# Editing an antibody against a putative metallo-hydrolase

A loop phenylalanine, with an aspartate beside it, marks the binding site on this putative metallo-hydrolase from Eubacteriales. The binder is an antibody Fv, and all structures and binding effects here are computed rather than measured.

Target: MIIKTITGGIFDSISYLICEGDKAAVIDLGVKSEKILAAAAEMKVSIEKIIMTHGHIDHIVELDHILEKTNAKAYIHVDDEPALTDAKLNVSAFTFSHQTINSRCELLRDGSVLKVGSLELKVIHTPGHSPGSICILAGSSLFSGDTLFCNGYGTVELPNGDFEEIYRSITDILFNLPEDTTVYPGHGSSTSIEQEKRTNPIRHAVEW

Starting antibody: VH: QVQLQQSGTELKKPGASVKISCKATGYPYNNYSMEWIKQRPGHGLEWIGEIRRWSGKINYNENFKGKATFTANTSSNTVYMQLSSLTSEDSAVYYCARSLYFLPLDYWGQGTLVTVSA VL: DIVMTQSQKFMSTSVGDRVSVTCKASQNIDNVLAWYQEKPGQSPKTLIYSASNRASGVPDRFTGSASGTDFTLTITNVQSEDLAEYFCQQRTIDYSTFGGGTKLEIK

Co-folded model of the target and the binder:
């Protein structure tokens, strides 16, 4: 498994290209589709699956465009599906002209498993930043979206955010993963479960 | 409580520099941008620029490139703005203010008065 | 280079009146516009975002509207505590500009 980190998305969001053999999955779509397609061409892989960690505009904006250019299937958690067509839920109504997604997605739930070649991608439902926020576990690598960051955690001040949910998602679910798990967040630097258990401000957080 | 506490009043001579601090408390700062605003009587508000705490990316108003420099302390919730080569045109109140995902500025510091006089 | 123009620097009104503060953008900004209130001795606070959405805790007598590049903050039933300077702000992905401000005086 080879992970390509693709930066420069809207709001400095990060897309990930997960390569296994000649096949790949993309995690999140804030980066221009051309940049993702160039990375896939360089790696000599075909994109089979596109997985959005949550329904905010900086992680979904390029979905319609990239689906026009690939034969990939797109996936989102069932609880964030409404954000695809609701500019207030995906926050584009507050920062851009209303943006909605026309393409259909396959719906994920906690425990869903997707395959890229021989690689298994395990879906972990981690609500709080949004109702349908997920993390994707691939081997010892966790794609945490906007739930867990290096030295931080996702805001709950956007529509349908919930502090009790993100606290439990991080402390009761993610912190119980193996400590050598590498975390690839939707924004900022990579980290590990060991590091965040020791240093993350969620440990002392109260609802703001 | 979200609080943005700025450093105190500065009196400087032309040609000097000044460094203004903005310490943020009461929120998980890594989801927010910290922005700097200049206010002179009769000139309204001027956006100086921003530092995006989630990525470290810095954007400057073109009119302040070379004048303003933003830094952040990696061990605290403090950002700094340095103004170089001060002139009387730099005499102003300077605010820090935060924003979430380019939403409007919701909390502002108390302001720092900088006076440049010969 | 987006210029935000508030053509009236000063306005006078009376308690109970309706007053409108205007702001004009030099080009289309897709309604990415906020209004701020700065009361004497206080830091600014957000009134309106996205041209027409009221921020949390802002009274219903404050409304924002837009027509093309013309933006309006309307205050109905003006109260003495509405004595303030009002600023508009536009934002793009990587820069922002403010209007020059309008000081509202209450007689």

Numbering runs sequentially along each chain. Antibody residues are marked VH or VL, and all others belong to the target. Each mutant is compared with the parent sequence, the best design so far.

## VH P28T and N31T

VH Pro28 rests against Tyr153 and Trp208, while VH Asn31 hydrogen-bonds to the Tyr153 and Thr155 backbones. Briefly, what do two threonines do to predicted binding?

They impair it. VH Thr28 only grazes the rings, and VH Thr31 touches Thr155 but makes neither backbone bond. Either loss could be responsible.

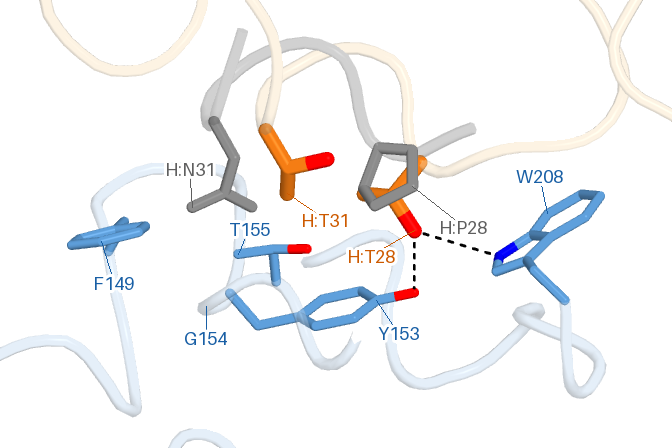
VH P28T and N31T near Tyr153, Thr155 and Trp208, with old side chains gray, new ones orange and target residues blue. These views use one predicted model apiece and draw its polar contacts as dashes; the discussion ignores those that don't recur across predictions.

## VH K57R

VH Lys57 lies against Asp12. Would an arginine mutant be expected to bind less well than the parent sequence?

No, about as well. Arginine adds a salt bridge to Asp12, but VH Arg52 already pairs with that carboxylate, so another partner may offer little. Lysine stays.

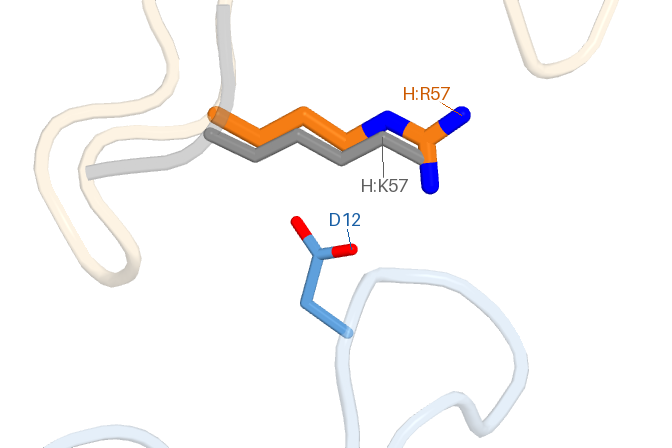
VH K57R beside Asp12.

## VH R52N and F102Y

VH Arg52 forms a salt bridge with Asp12, and VH Phe102 contacts Phe11 and Thr95. Is this mutant predicted to be affinity-enhancing, affinity-reducing or neutral?

Affinity-reducing. VH Asn52 makes no lasting contact, VH Tyr102 keeps only Phe11, and VH Trp54 loses its hold on Phe11. The missing charge is a plausible cause, though this pair cannot isolate it.

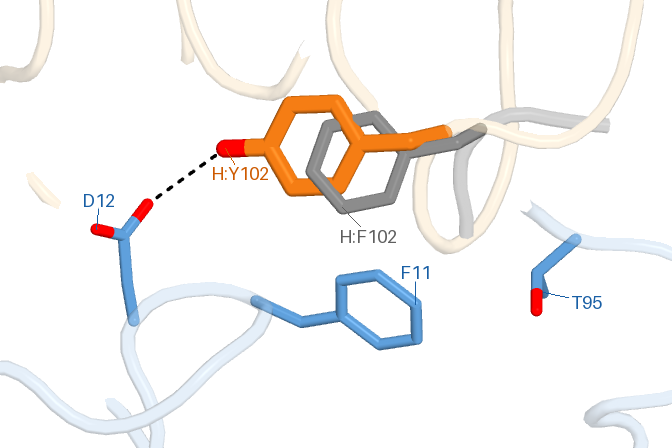
VH F102Y with Phe11, Asp12 and Thr95.

## VH L103F

VH Leu103 sits against Phe94. Does phenylalanine gain or lose predicted affinity, and why?

Neither; affinity is conserved in the model. The ring also reaches Leu158, but VH Trp54 stops packing against Phe11 and the salt bridge from VH Arg98 to Glu157 disappears. Gains and losses may cancel, and leucine stays.

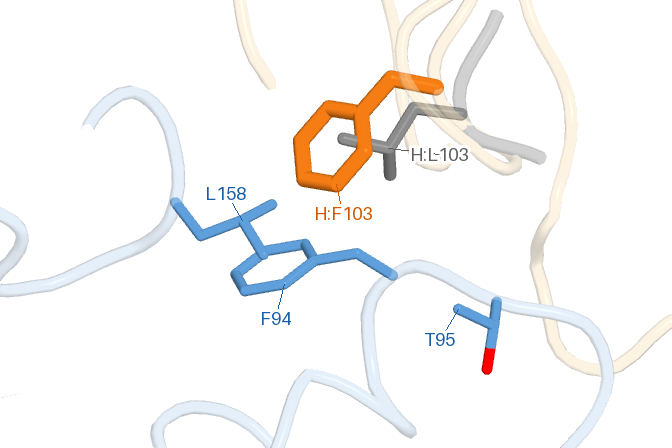
VH L103F with Phe94, Thr95 and Leu158.

## VL A51V and I93E

VL Ala51 has no stable target contact, and VL Ile93 touches Phe96. What is the predicted binding outcome of these edits?

An improvement, and both carry forward. VL Glu93 keeps Phe96, lies against Phe11 and hydrogen-bonds to its backbone, which isoleucine's side chain cannot do. VL Val51 still makes no stable contact, so glutamate seems the likelier contributor, but neither is tested alone.

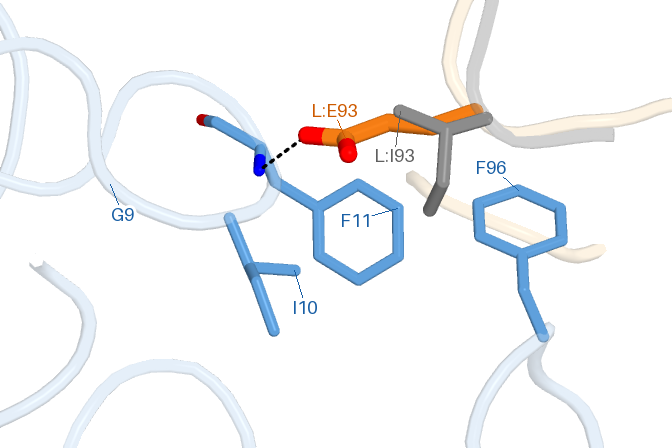
VL I93E with Phe11 and Phe96.

## VH N30T and N31S

In the new parent sequence, VH Asn30 hydrogen-bonds to the Cys150 backbone and touches Gly152. VH Asn31 bonds to the Tyr153 backbone and touches Gly154 and Thr155. In short, how does predicted binding respond?

It improves, and both edits are kept. VH Ser31 preserves the Tyr153 bond that threonine lost earlier, while VH Thr30 merely brushes the loop. A small polar residue may suit position 31, but the contacts do not explain the gain.

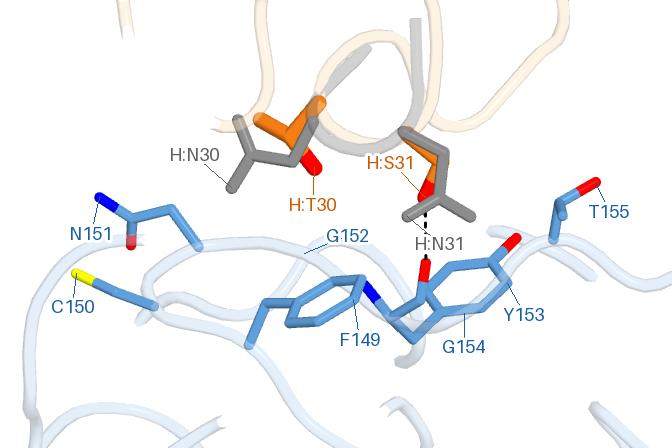
VH N30T and N31S along the loop from Phe149 to Thr155.

## VH Y101I

VH Tyr101 contacts Phe11 and Leu158. Would isoleucine be predicted to bind less well?

No, about equally well. It keeps Phe11 and gives up Leu158, suggesting that a smaller hydrophobic side chain can suffice here. Tyrosine remains.

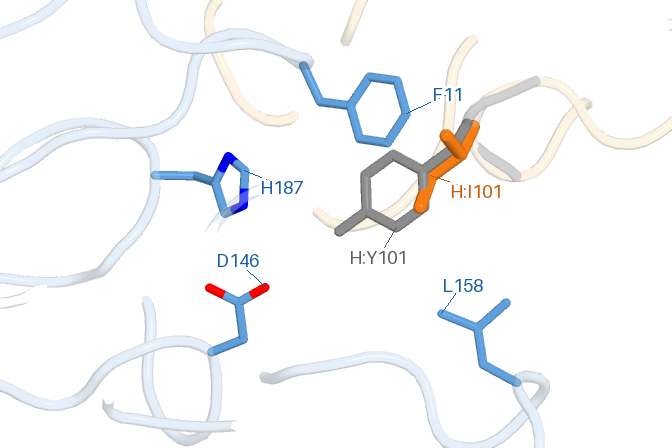
VH Y101I with Phe11, Leu158 and His187.

## VH L100F and VL V32T

VH Leu100 touches Thr155, Glu157 and Leu158, and VL Val32 touches Thr95. Should the pair be classed as enhancing, reducing or neutral for predicted affinity?

Reducing. VH Phe100 loses Glu157, and VL Thr32 scarcely reaches Thr95 or Phe96. The rigid ring may fit poorly, or the new hydroxyl may weaken nonpolar packing.

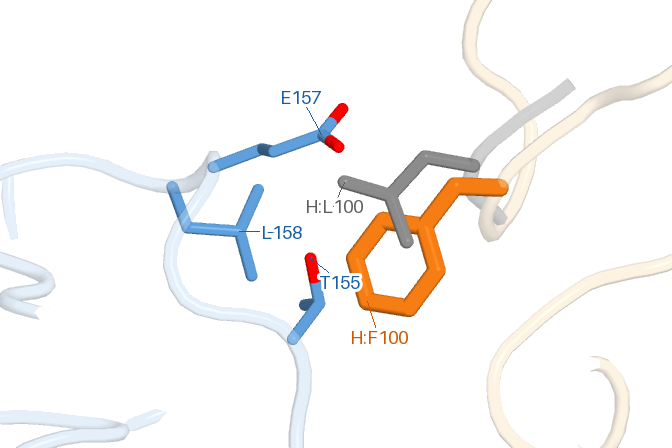
VH L100F with Thr155, Glu157 and Leu158.

## VH W54Y

VH Trp54 packs against Phe11 and His187 and hydrogen-bonds to the Phe11 backbone. Is tyrosine expected to gain or lose affinity?

It gains predicted affinity and joins the parent sequence. Tyrosine keeps the backbone bond and His187, though not the Phe11 packing. Some contacts fade elsewhere, but VH Pro28 reaches Pro201, VH Thr30 bonds to the Asn151 backbone and VH Ser31 meets Phe149. The smaller ring may let CDR-H1 settle closer.

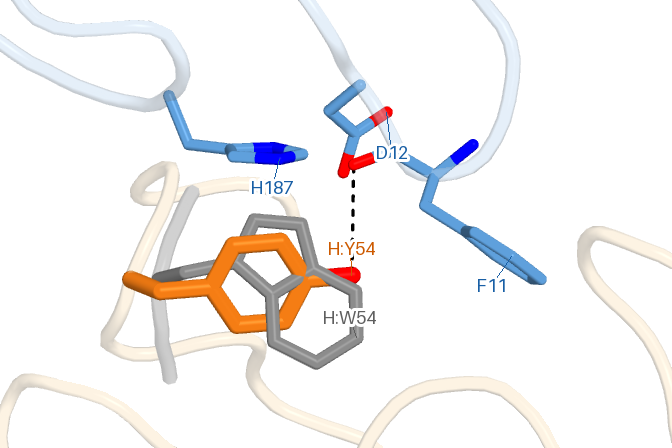
VH W54Y with Phe11, Asp12 and His187.

## VH G26N and P28I

VH Gly26 grazes Trp208, and VH Pro28 now contacts Tyr153, Pro201 and Trp208. What binding outcome is computed for this mutant?

A reduction. VH Asn26 still only grazes Trp208, and VH Ile28 trades it for Ala205. VH Tyr29 gains contacts while VH Tyr32 loses its hydrogen bonds to Thr155 and Glu157, suggesting that one or both edits rearrange the loop.

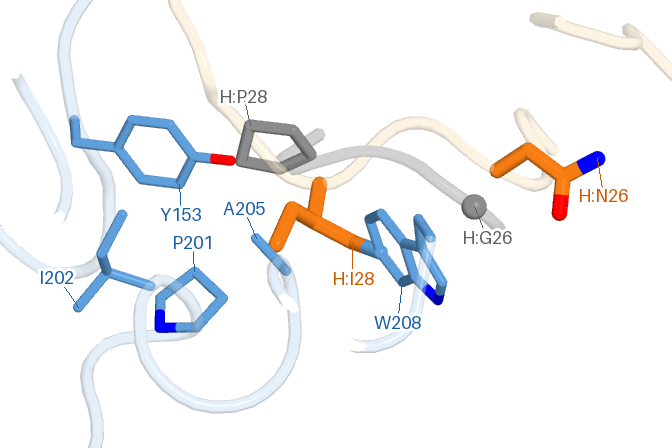
VH G26N and P28I near Tyr153, Pro201, Ala205 and Trp208.

## VH R52N

This time VH Arg52, the salt-bridge partner of Asp12, changes alone. What does that do to predicted binding?

It impairs it greatly. Short, neutral asparagine hardly reaches Asp12, and VH Lys57 also loses its packing there. This single edit supports the inference that the charge pair anchors the interface.

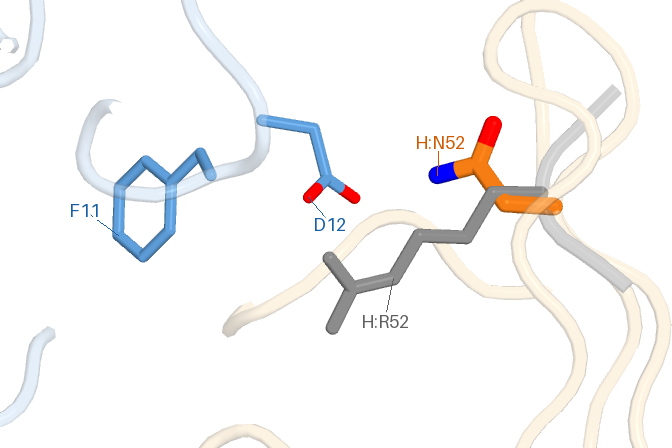
VH R52N with Phe11 and Asp12.

## VH T30I

VH Thr30 hydrogen-bonds to the Asn151 backbone. Would the isoleucine mutant bind less well in the prediction?

No, much the same. Isoleucine replaces the bond with packing against Asn151, so the hydroxyl appears dispensable. Threonine is retained.

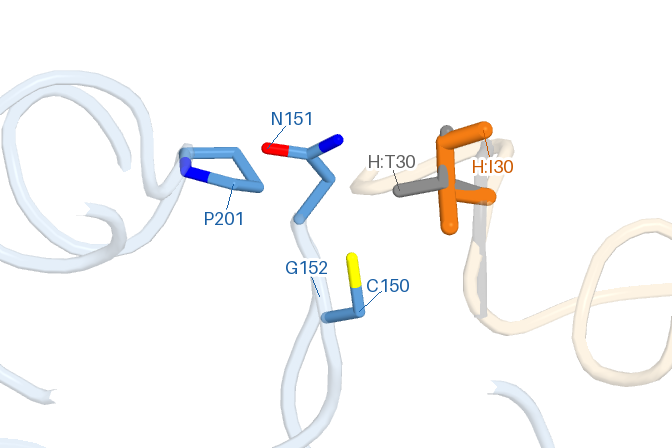
VH T30I with Cys150, Asn151 and Gly152.

## VH G26H

VH Gly26 makes only glancing contact with Trp208. Is histidine predicted to enhance affinity, reduce it or leave it alone?

To reduce it. Histidine finds no steady partner, and despite new contacts nearby, VH Pro28 loses Tyr153 and Pro201. Glycine may permit a backbone shape that both histidine and asparagine disfavor.

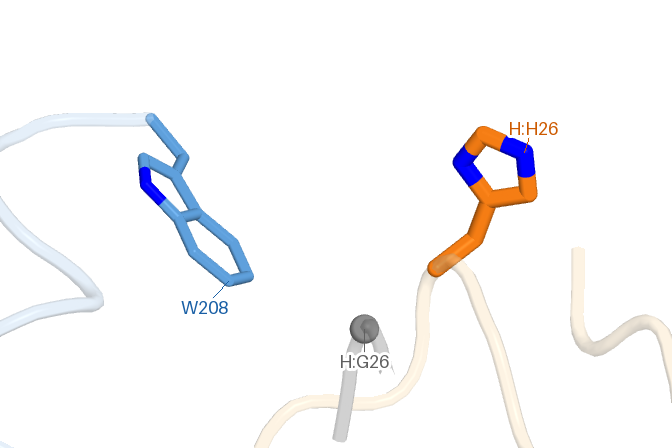
VH G26H near Trp208.

## VH P28L

VH Pro28 nestles among Tyr153, Pro201 and Trp208. Does leucine gain or lose predicted affinity?

It loses affinity in the model. Leucine keeps Tyr153 and Pro201 but misses Trp208, a contact also weakened or lost with threonine and isoleucine. Proline's compact ring probably suits these aromatic neighbors and may stiffen the loop.

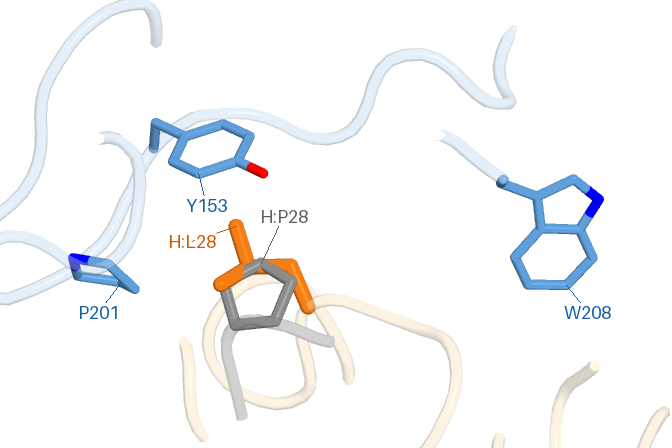
VH P28L with Tyr153, Pro201 and Trp208.

## VH R52S and R98T

VH Arg52 pairs with Asp12, and VH Arg98 with Glu157. What is the predicted outcome of replacing both?

A large reduction. The mutant cannot be placed reliably on the target, so its contacts are unknown. Neither replacement can form a salt bridge, but losing VH Arg52 is already very costly alone, leaving the share of VH Arg98 unclear.

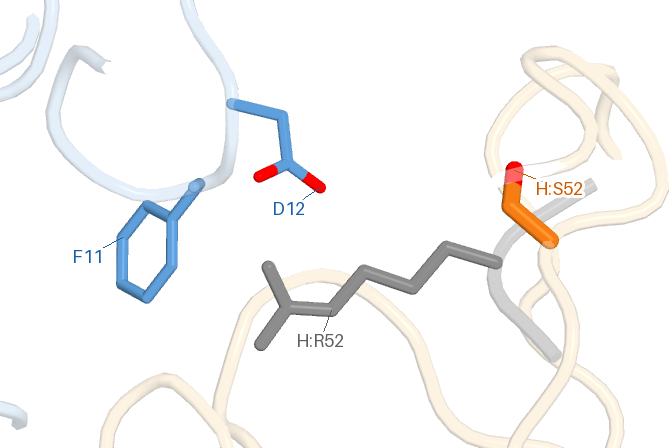
VH R52S near Phe11 and Asp12, with the mutant laid onto the parent sequence's pose.

## VH F102V

VH Phe102 now contacts Val91, Phe94, Thr95 and Leu158. Briefly, how does valine affect predicted binding?

It has no appreciable effect. Valine keeps Thr95 and picks up Phe11, suggesting that this surface accepts hydrophobic side chains of different sizes. Phenylalanine stays.

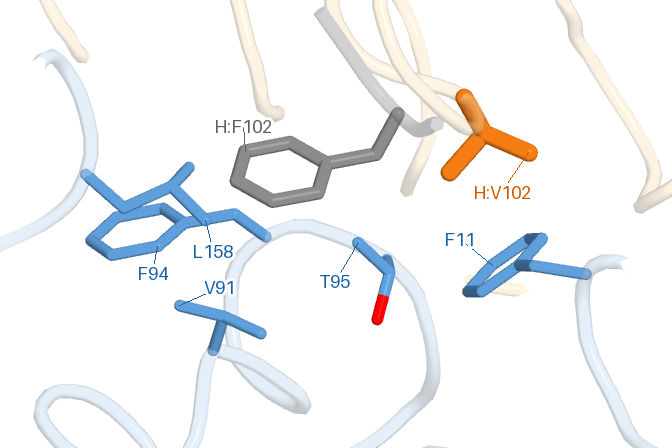
VH F102V with Phe11, Val91, Phe94, Thr95 and Leu158.

## The resulting antibody

The best design combines VH N30T, N31S and W54Y with VL A51V and I93E. It is predicted to bind far better than the starting antibody, with a confidently modelled interface.

Its sequence: VH: QVQLQQSGTELKKPGASVKISCKATGYPYTSYSMEWIKQRPGHGLEWIGEIRRYSGKINYNENFKGKATFTANTSSNTVYMQLSSLTSEDSAVYYCARSLYFLPLDYWGQGTLVTVSA VL: DIVMTQSQKFMSTSVGDRVSVTCKASQNIDNVLAWYQEKPGQSPKTLIYSVSNRASGVPDRFTGSASGTDFTLTITNVQSEDLAEYFCQQRTEDYSTFGGGTKLEIK

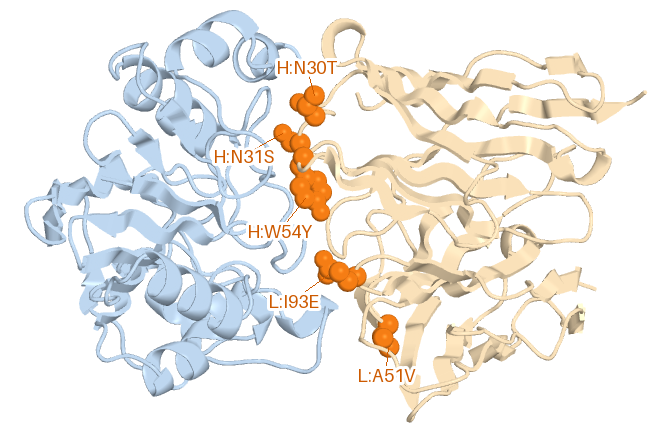
The whole final complex, with the target pale blue, the antibody pale orange and side chains that differ from the start as orange spheres.

## What this target wants

The predictions most clearly favor arginine at VH 52, facing Asp12. VH Arg98 pairs with Glu157, although its importance is less certain.

At the Phe11 backbone, they favor hydrogen-bonding side chains: tyrosine at VH 54 and probably glutamate at VL 93. In CDR-H1 they favor glycine at VH 26, proline at VH 28 against Tyr153, Pro201 and Trp208, and tentatively serine at VH 31 for the Tyr153 backbone.

VH 101 to 103 cover a largely hydrophobic surface and tolerate the nonpolar swaps tried singly, without predicted gain. VH 30 and 57 also allow some latitude.

The predictions argue against removing the charge at VH 52, replacing the CDR-H1 glycine or proline, or combining VH L100F with VL V32T. An extra contact alone is no promise of better predicted binding.